The binder, a nanobody, covers a patch of a bacterial TonB-dependent receptor plug domain-containing protein formed by several strands, a short stretch of helix and the adjoining loops. This surface mixes acidic and basic side chains with a cluster of hydrophobic ones.

Target sequence: MSDLRRLAIAGCLVAVACGPAPRTAEPTPSRRVLLEHEIRGAQVATAYQIVARLRPEWLRRRGRASVRDPTAGAVVVYLDGMRQGGVRALDAIVAETVREMEYLSGQEATTRFGTGHGGGVILVRLR

Starting binder sequence: EVQLLESGGGLVQAGDSLRLSCAASGRTYSLIAMGWFRQAPGKEREFVAAINLSRGSTYYADSVKGRFTISRDNAKNTVYLQMNSLKPEDTAIYYCAADRYFSEPYLHRAELYDYWGQGTQVTVSS

Here is the predicted structure of the unmutated complex.
């Protein structure tokens, strides 16, 4: 079913429905936290690699970029409460220093962090 | 789960000092911020102070700035509120609060803190 919607975008006769691309599905609640033992088990070097291996869906854009804000719908990374930038910021975080990671939906992230977080947040808690 | 337990409240005279403590137990490593709110009878709960547990940066309501100091003792998982030059208008129940998501623009918004203590009474007589 999802594949057919991707094909329909190219042939949009109802401009209202086809103009917006379908949103990437949010991670399920059971996949929104990475605990320390899971992180250690990945045996990788960076927080980006942790997410790529264990929760690759956290790295996907949620919604469309806009001309006014090319980062619209992008996931924002926080390290112990400090904004770091987009998902590439995870490359600078050494996996061994990470104790826990959490994904916040765009709705929850907007409540907690304000506007500009509609694509969600990856929060990293250090050891 | 996290539990917070306040202590150190009591009755003091105007001009006195008092030190409140908040001990966190349970899954405390998930916390990014801890802080204090207070509620006087018939009034809404108001922000007093907060600290970022990782970086140690501190934030205060204007009404207490210069008189109150928040600090943290990592060895005990305890946060302190040192209250100097107390005034009768400081009389309130003081609540410890903790949050997993710390956001500077919203530190004063009580509804965003996930964990709360039971409160400790501070009474300042004139």

Numbering runs sequentially along each chain and follows no antibody scheme. The target's strands present M82, R99, E100, E102, L104, L123 and R125, its helix supplies T110 through F113, and its loops add D80, G81, G114 and T115. Every structure and binding effect described here is predicted by computation, not measured. Each mutant is made from the working design, the best so far, and compared with it.

## Mutant 1: L112I

Binder L112, in CDR3, hydrogen-bonds through its backbone to target R112. Introducing L112I decreases the predicted affinity. No reliable bound structure emerges, but isoleucine branches close to the main chain and may disturb the geometry of that bond.

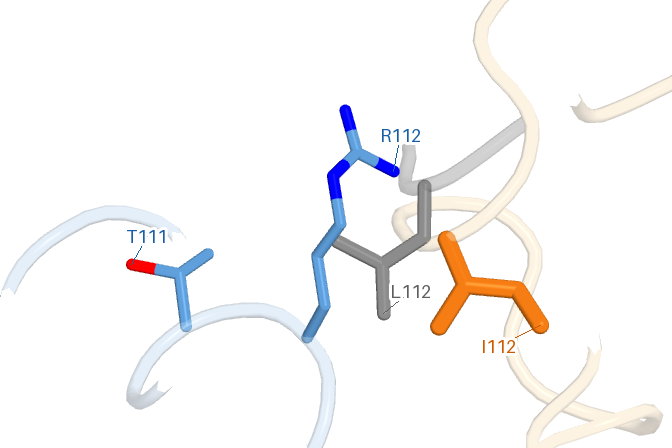
L112I near target T111 and R112, with the old side chain gray, the new one orange and target residues blue. Each close-up shows one of several predicted models, with close polar atoms joined by dashes; a bond that most other predictions lack is treated as absent in the text.

## Mutant 2: Y101F and F102V

In CDR3, binder Y101 hydrogen-bonds to target E102 and lies against E102, L104, R112 and L123, while binder F102 rests on target G81. With Y101F and F102V, the binder likely ranks far below the working design. Its placement is uncertain. One replacement removes a hydroxyl and the other an aromatic ring, and either loss could be responsible.

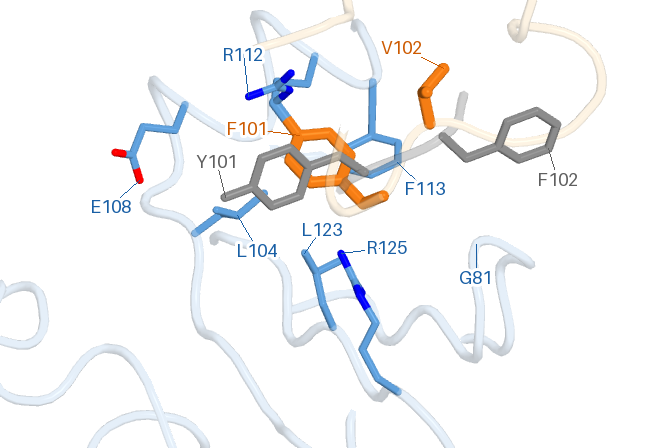
Y101F and F102V, with target residues including G81, L104, R112 and L123.

## Mutant 3: L112P

Proline replaces binder L112, whose main chain bonds to target R112. Modeling suggests that the binder loses affinity. The new contacts cannot be assigned, although proline restricts backbone angles and could hold this part of CDR3 in a less suitable shape.

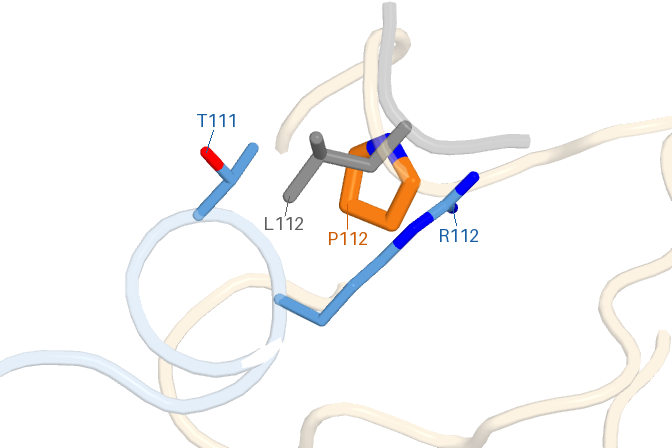
L112P laid onto the earlier design's pose, beside target T111 and R112.

## Mutant 4: L112Y

The same binder leucine, next to target R112, now becomes tyrosine. In the L112Y mutant, the predicted interaction is greatly weakened, and no dependable pose is found. Three quite different side chains all fall short, which suggests that leucine's shape helps position the backbone. A main-chain contact does not make a side chain free to vary.

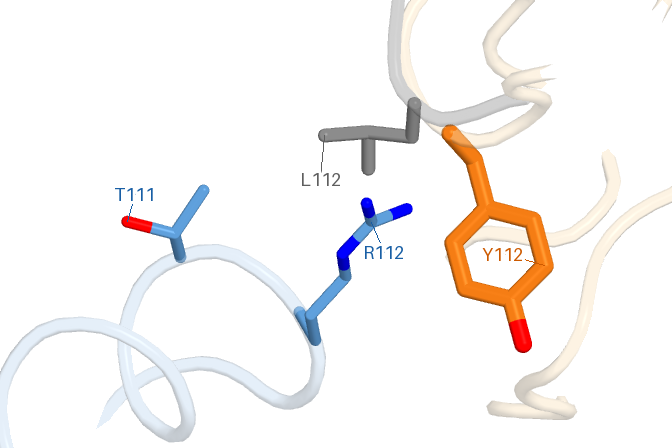
L112Y beside target T111 and R112.

## Mutant 5: R27N

Binder R27, in CDR1, forms a salt bridge with target E100. Introducing R27N lowers the computed affinity. The bound arrangement is unclear, but asparagine is shorter and neutral, so losing the charge pair is the likely cost.

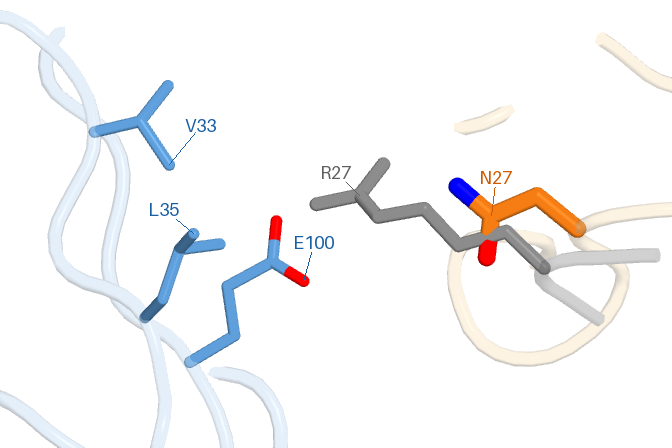
R27N with target V33, L35 and E100.

## Mutant 6: Y101H

Histidine replaces binder Y101, which bonds to target E102 and lies against target L104, R112 and L123. With Y101H, the binder likely ranks below the working design. The model cannot place it with confidence. A smaller, more polar ring probably suits the leucines less well and may not reach the glutamate.

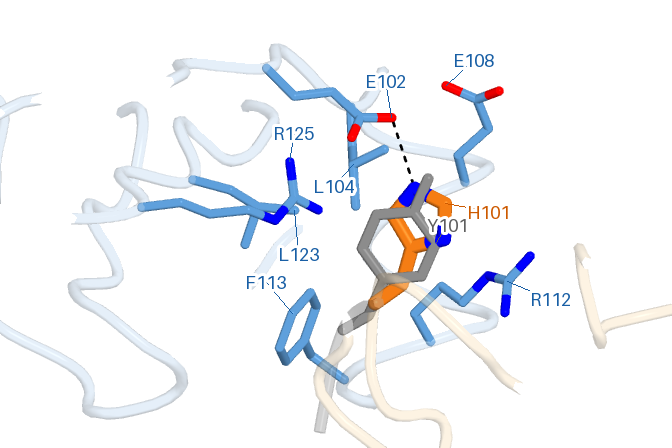
Y101H among target residues including E102, L104, R112 and L123.

## Mutant 7: R100Q

Binder R100, in CDR3, makes a salt bridge with target E102 and a backbone hydrogen bond to target R125, whose positive charge is close to its own. Modeling suggests that, upon R100Q, the binder loses a great deal of affinity. With no trustworthy pose, we can only infer that arginine's charge or reach is worth more here than relief from repulsion.

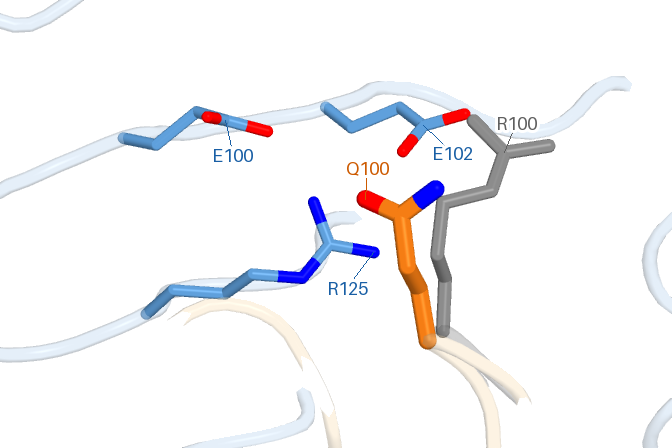
R100Q with target E100, E102 and R125.

## Mutant 8: Y29F and N52H

Binder Y29, in CDR1, rests against target R99, and binder N52, in CDR2, only grazes target D80. In the mutant carrying Y29F and N52H, the predicted interaction is strengthened. Binder F29 contacts both R99 and E100 of the target, and binder H52 hydrogen-bonds to the backbone of target D80. Broader packing, the added bond or both may account for the gain. Both replacements enter the working design.

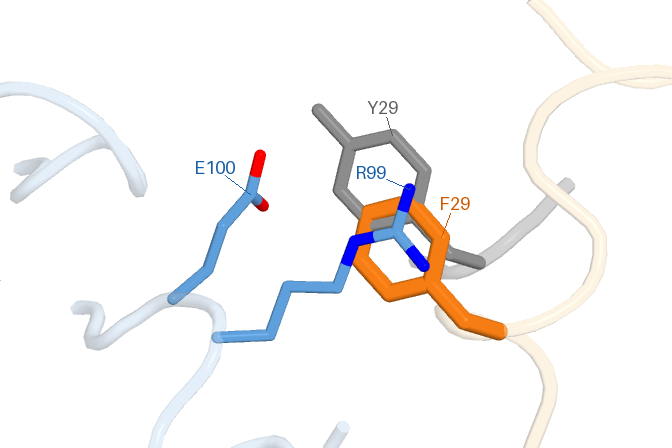
Y29F beside target R99 and E100.

## Mutant 9: F29L and L107V

Binder F29 lies against target R99 and E100, whereas binder L107, in CDR3, has no lasting contact with the target. Introducing F29L and L107V sharply decreases the predicted affinity, and the pose becomes uncertain. Leucine may cover those long target side chains less well than a flat ring does, but the valine could also alter the shape of CDR3.

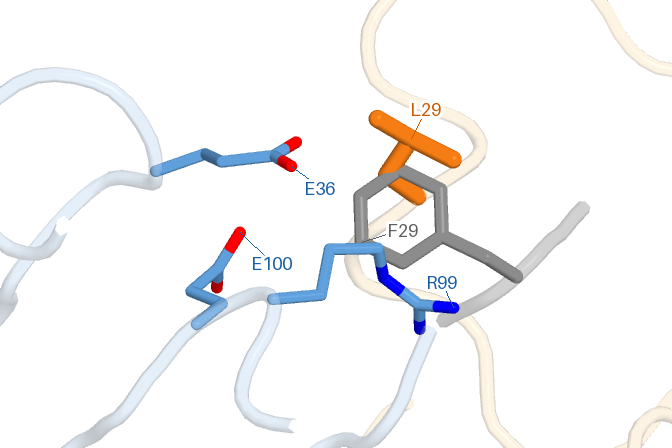
F29L with target E36, R99 and E100.

## Mutant 10: D99G

Binder D99, in CDR3, forms a salt bridge with target R112 in the starting design but only brushes it in the working design. With D99G, the binder likely ranks far below the working design. No reliable complex is obtained, and so faint a contact does not explain so large a loss. Glycine may make the loop too flexible, or the negative charge may matter at a distance.

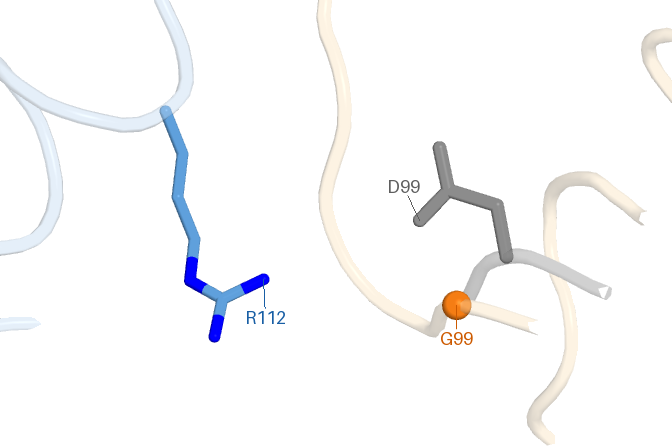
D99G near target R112.

## Mutant 11: S54F

Binder S54, in CDR2, now makes only marginal contact with target D80. Modeling suggests that, upon S54F, the binder gains affinity. The ring settles against target D80, probably covering surface that serine is too small to reach. Elsewhere, binder S103 gains packing against target R112, while binder H52 loses its bond to the target D80 backbone. S54F is carried forward.

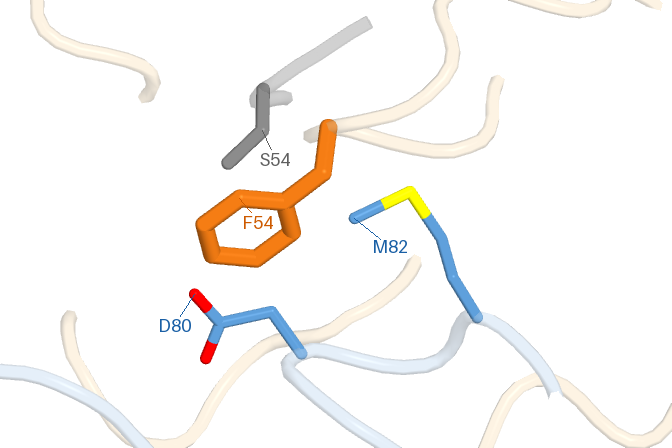
S54F beside target D80 and M82.

## Mutant 12: R55G

Binder R55, also in CDR2, lightly touches target M82. In the R55G mutant, the modeled interaction is weakened. Glycine makes no consistent contact with the target. Little direct contact is lost, so a looser CDR2 may be part of the explanation.

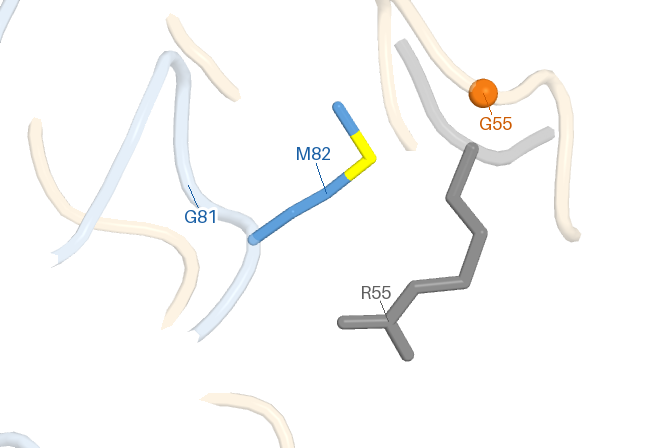
R55G near target G81 and M82.

## Mutant 13: Y101Q

Binder Y101 still bonds to target E102, and its packing partners now include target F113 alongside L104, R112 and L123. Introducing Y101Q greatly decreases the predicted affinity. The new contacts are unresolved. Glutamine can form hydrogen bonds, but it presumably cannot replace a rigid ring that both covers hydrophobic surface and holds a hydroxyl in position.

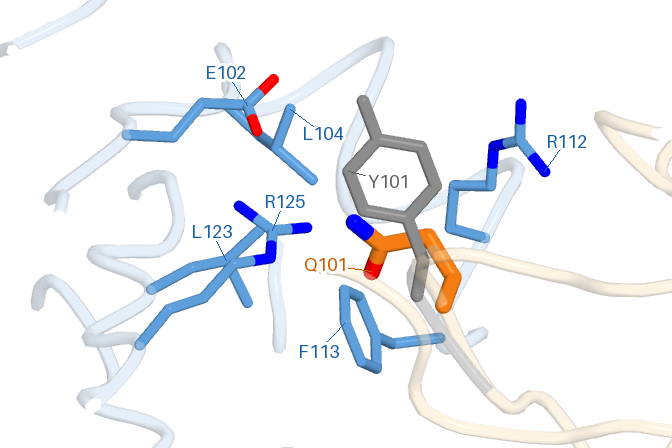
Y101Q laid onto the earlier design's pose, with target E102, L104, R112, F113, L123 and R125.

## Mutant 14: P105E

Binder P105, in CDR3, sits against target F113. With P105E, the binder likely ranks above the working design. The glutamate only skims target G114 and T115, so its own contacts do not explain the gain. Binder S103 shifts its packing from target R112 to F113, and binder R100 comes near the like charge of target R112. Removing proline may let the loop settle more favorably despite that repulsion. P105E joins the working design.

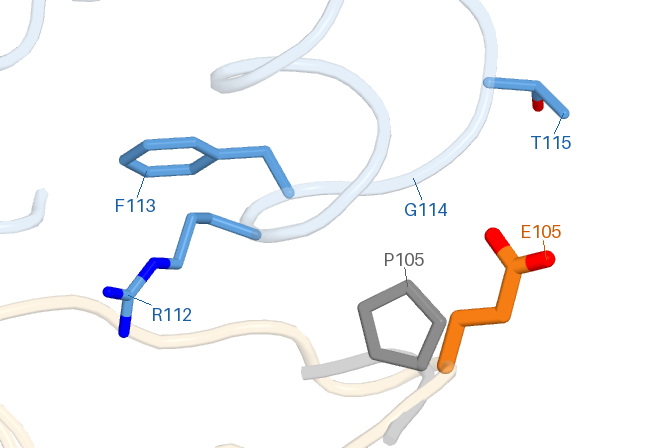
P105E with target R112, F113, G114 and T115.

## Mutant 15: Y101F and Y113F

Binder Y101 bonds to target E102 beside the hydrophobic cluster, while binder Y113, also in CDR3, has no stable target contact. Modeling suggests that, upon Y101F and Y113F, the binder loses much of its affinity. Binder F101 stays against target L104, R112, F113 and L123 but loses both the bond and the packing with E102. Binder R100 regains its salt bridge to target E102 and again approaches target R125. The missing hydroxyl at binder position 101 is a plausible cause, although a contribution from Y113F cannot be excluded.

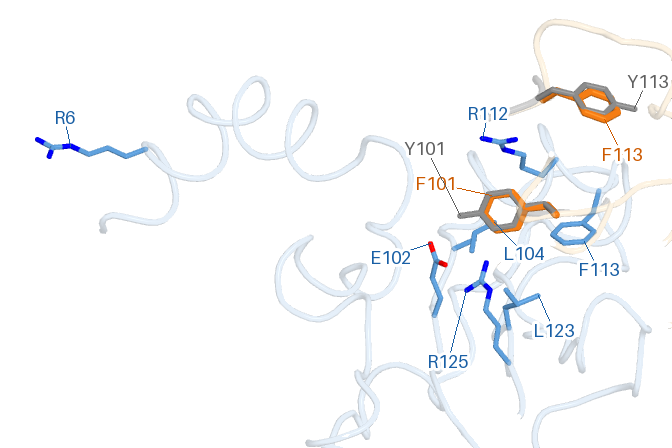
Y101F and Y113F, with target residues including E102, L104, R112, F113 and L123.

## Mutant 16: Y106P

Binder Y106, in CDR3, lies across target T111 and G114. In the Y106P mutant, the predicted interaction is weakened. Proline makes only glancing contact with target T111 and R112. Elsewhere, binder R55 settles against target M82, and binder R100 nears the positive charge of target R125. The loss probably reflects the missing aromatic surface, a constrained backbone or both.

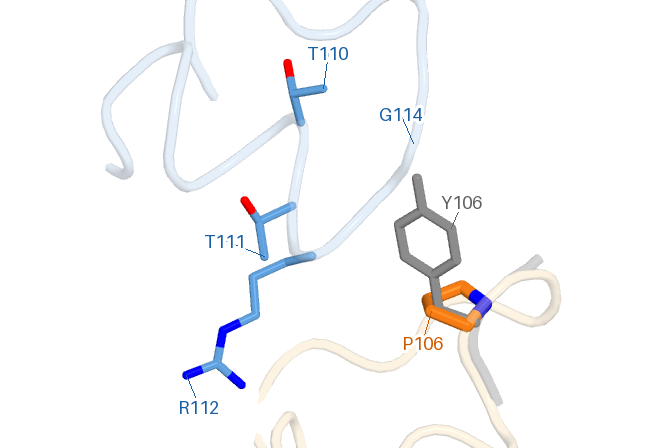
Y106P with target T110, T111, R112 and G114.

## The final design and the target's preferences

The best design is mutant 14, which carries Y29F, N52H, S54F and P105E. It is predicted to bind far better than the starting design, with moderate confidence in the modeled interface.

Final binder sequence: EVQLLESGGGLVQAGDSLRLSCAASGRTFSLIAMGWFRQAPGKEREFVAAIHLFRGSTYYADSVKGRFTISRDNAKNTVYLQMNSLKPEDTAIYYCAADRYFSEEYLHRAELYDYWGQGTQVTVSS

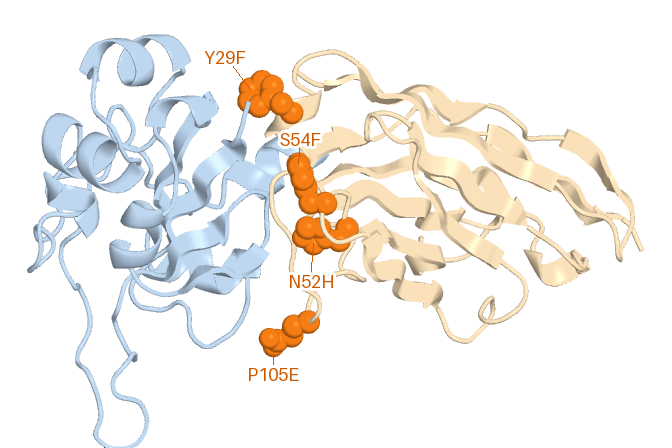
The whole final complex, with the target pale blue, the binder pale orange and the side chains that differ from the start as orange spheres.

The predictions favor an interface centered on tyrosine at binder position 101, with its ring against target L104, R112, F113 and L123 and a hydrogen bond to target E102. Nearby, they favor arginine at binder position 100 and leucine at 112, whose backbones bond to target R125 and R112 respectively. Binder R27 supplies a positive partner for target E100. Binder D114 pairs with target R112, and binder S30, I32 and S103 add further contacts, though none of these four is tested by replacement.

Around this center, the favored binder places rings against the target: F29 on target R99, E100 and R125, H52 on target G81, to whose backbone it now bonds, F54 on target D80, and Y106 on target T111 and G114. The gain from F29 and H52 is established only for the pair. At binder position 105, glutamate is preferred to proline.

The predictions argue against replacing binder Y101 or L112, neutralizing binder R27 or R100, or putting proline at binder position 106. They also disfavor glycine at binder positions 55 and 99, even though the side chains there hardly reach the target.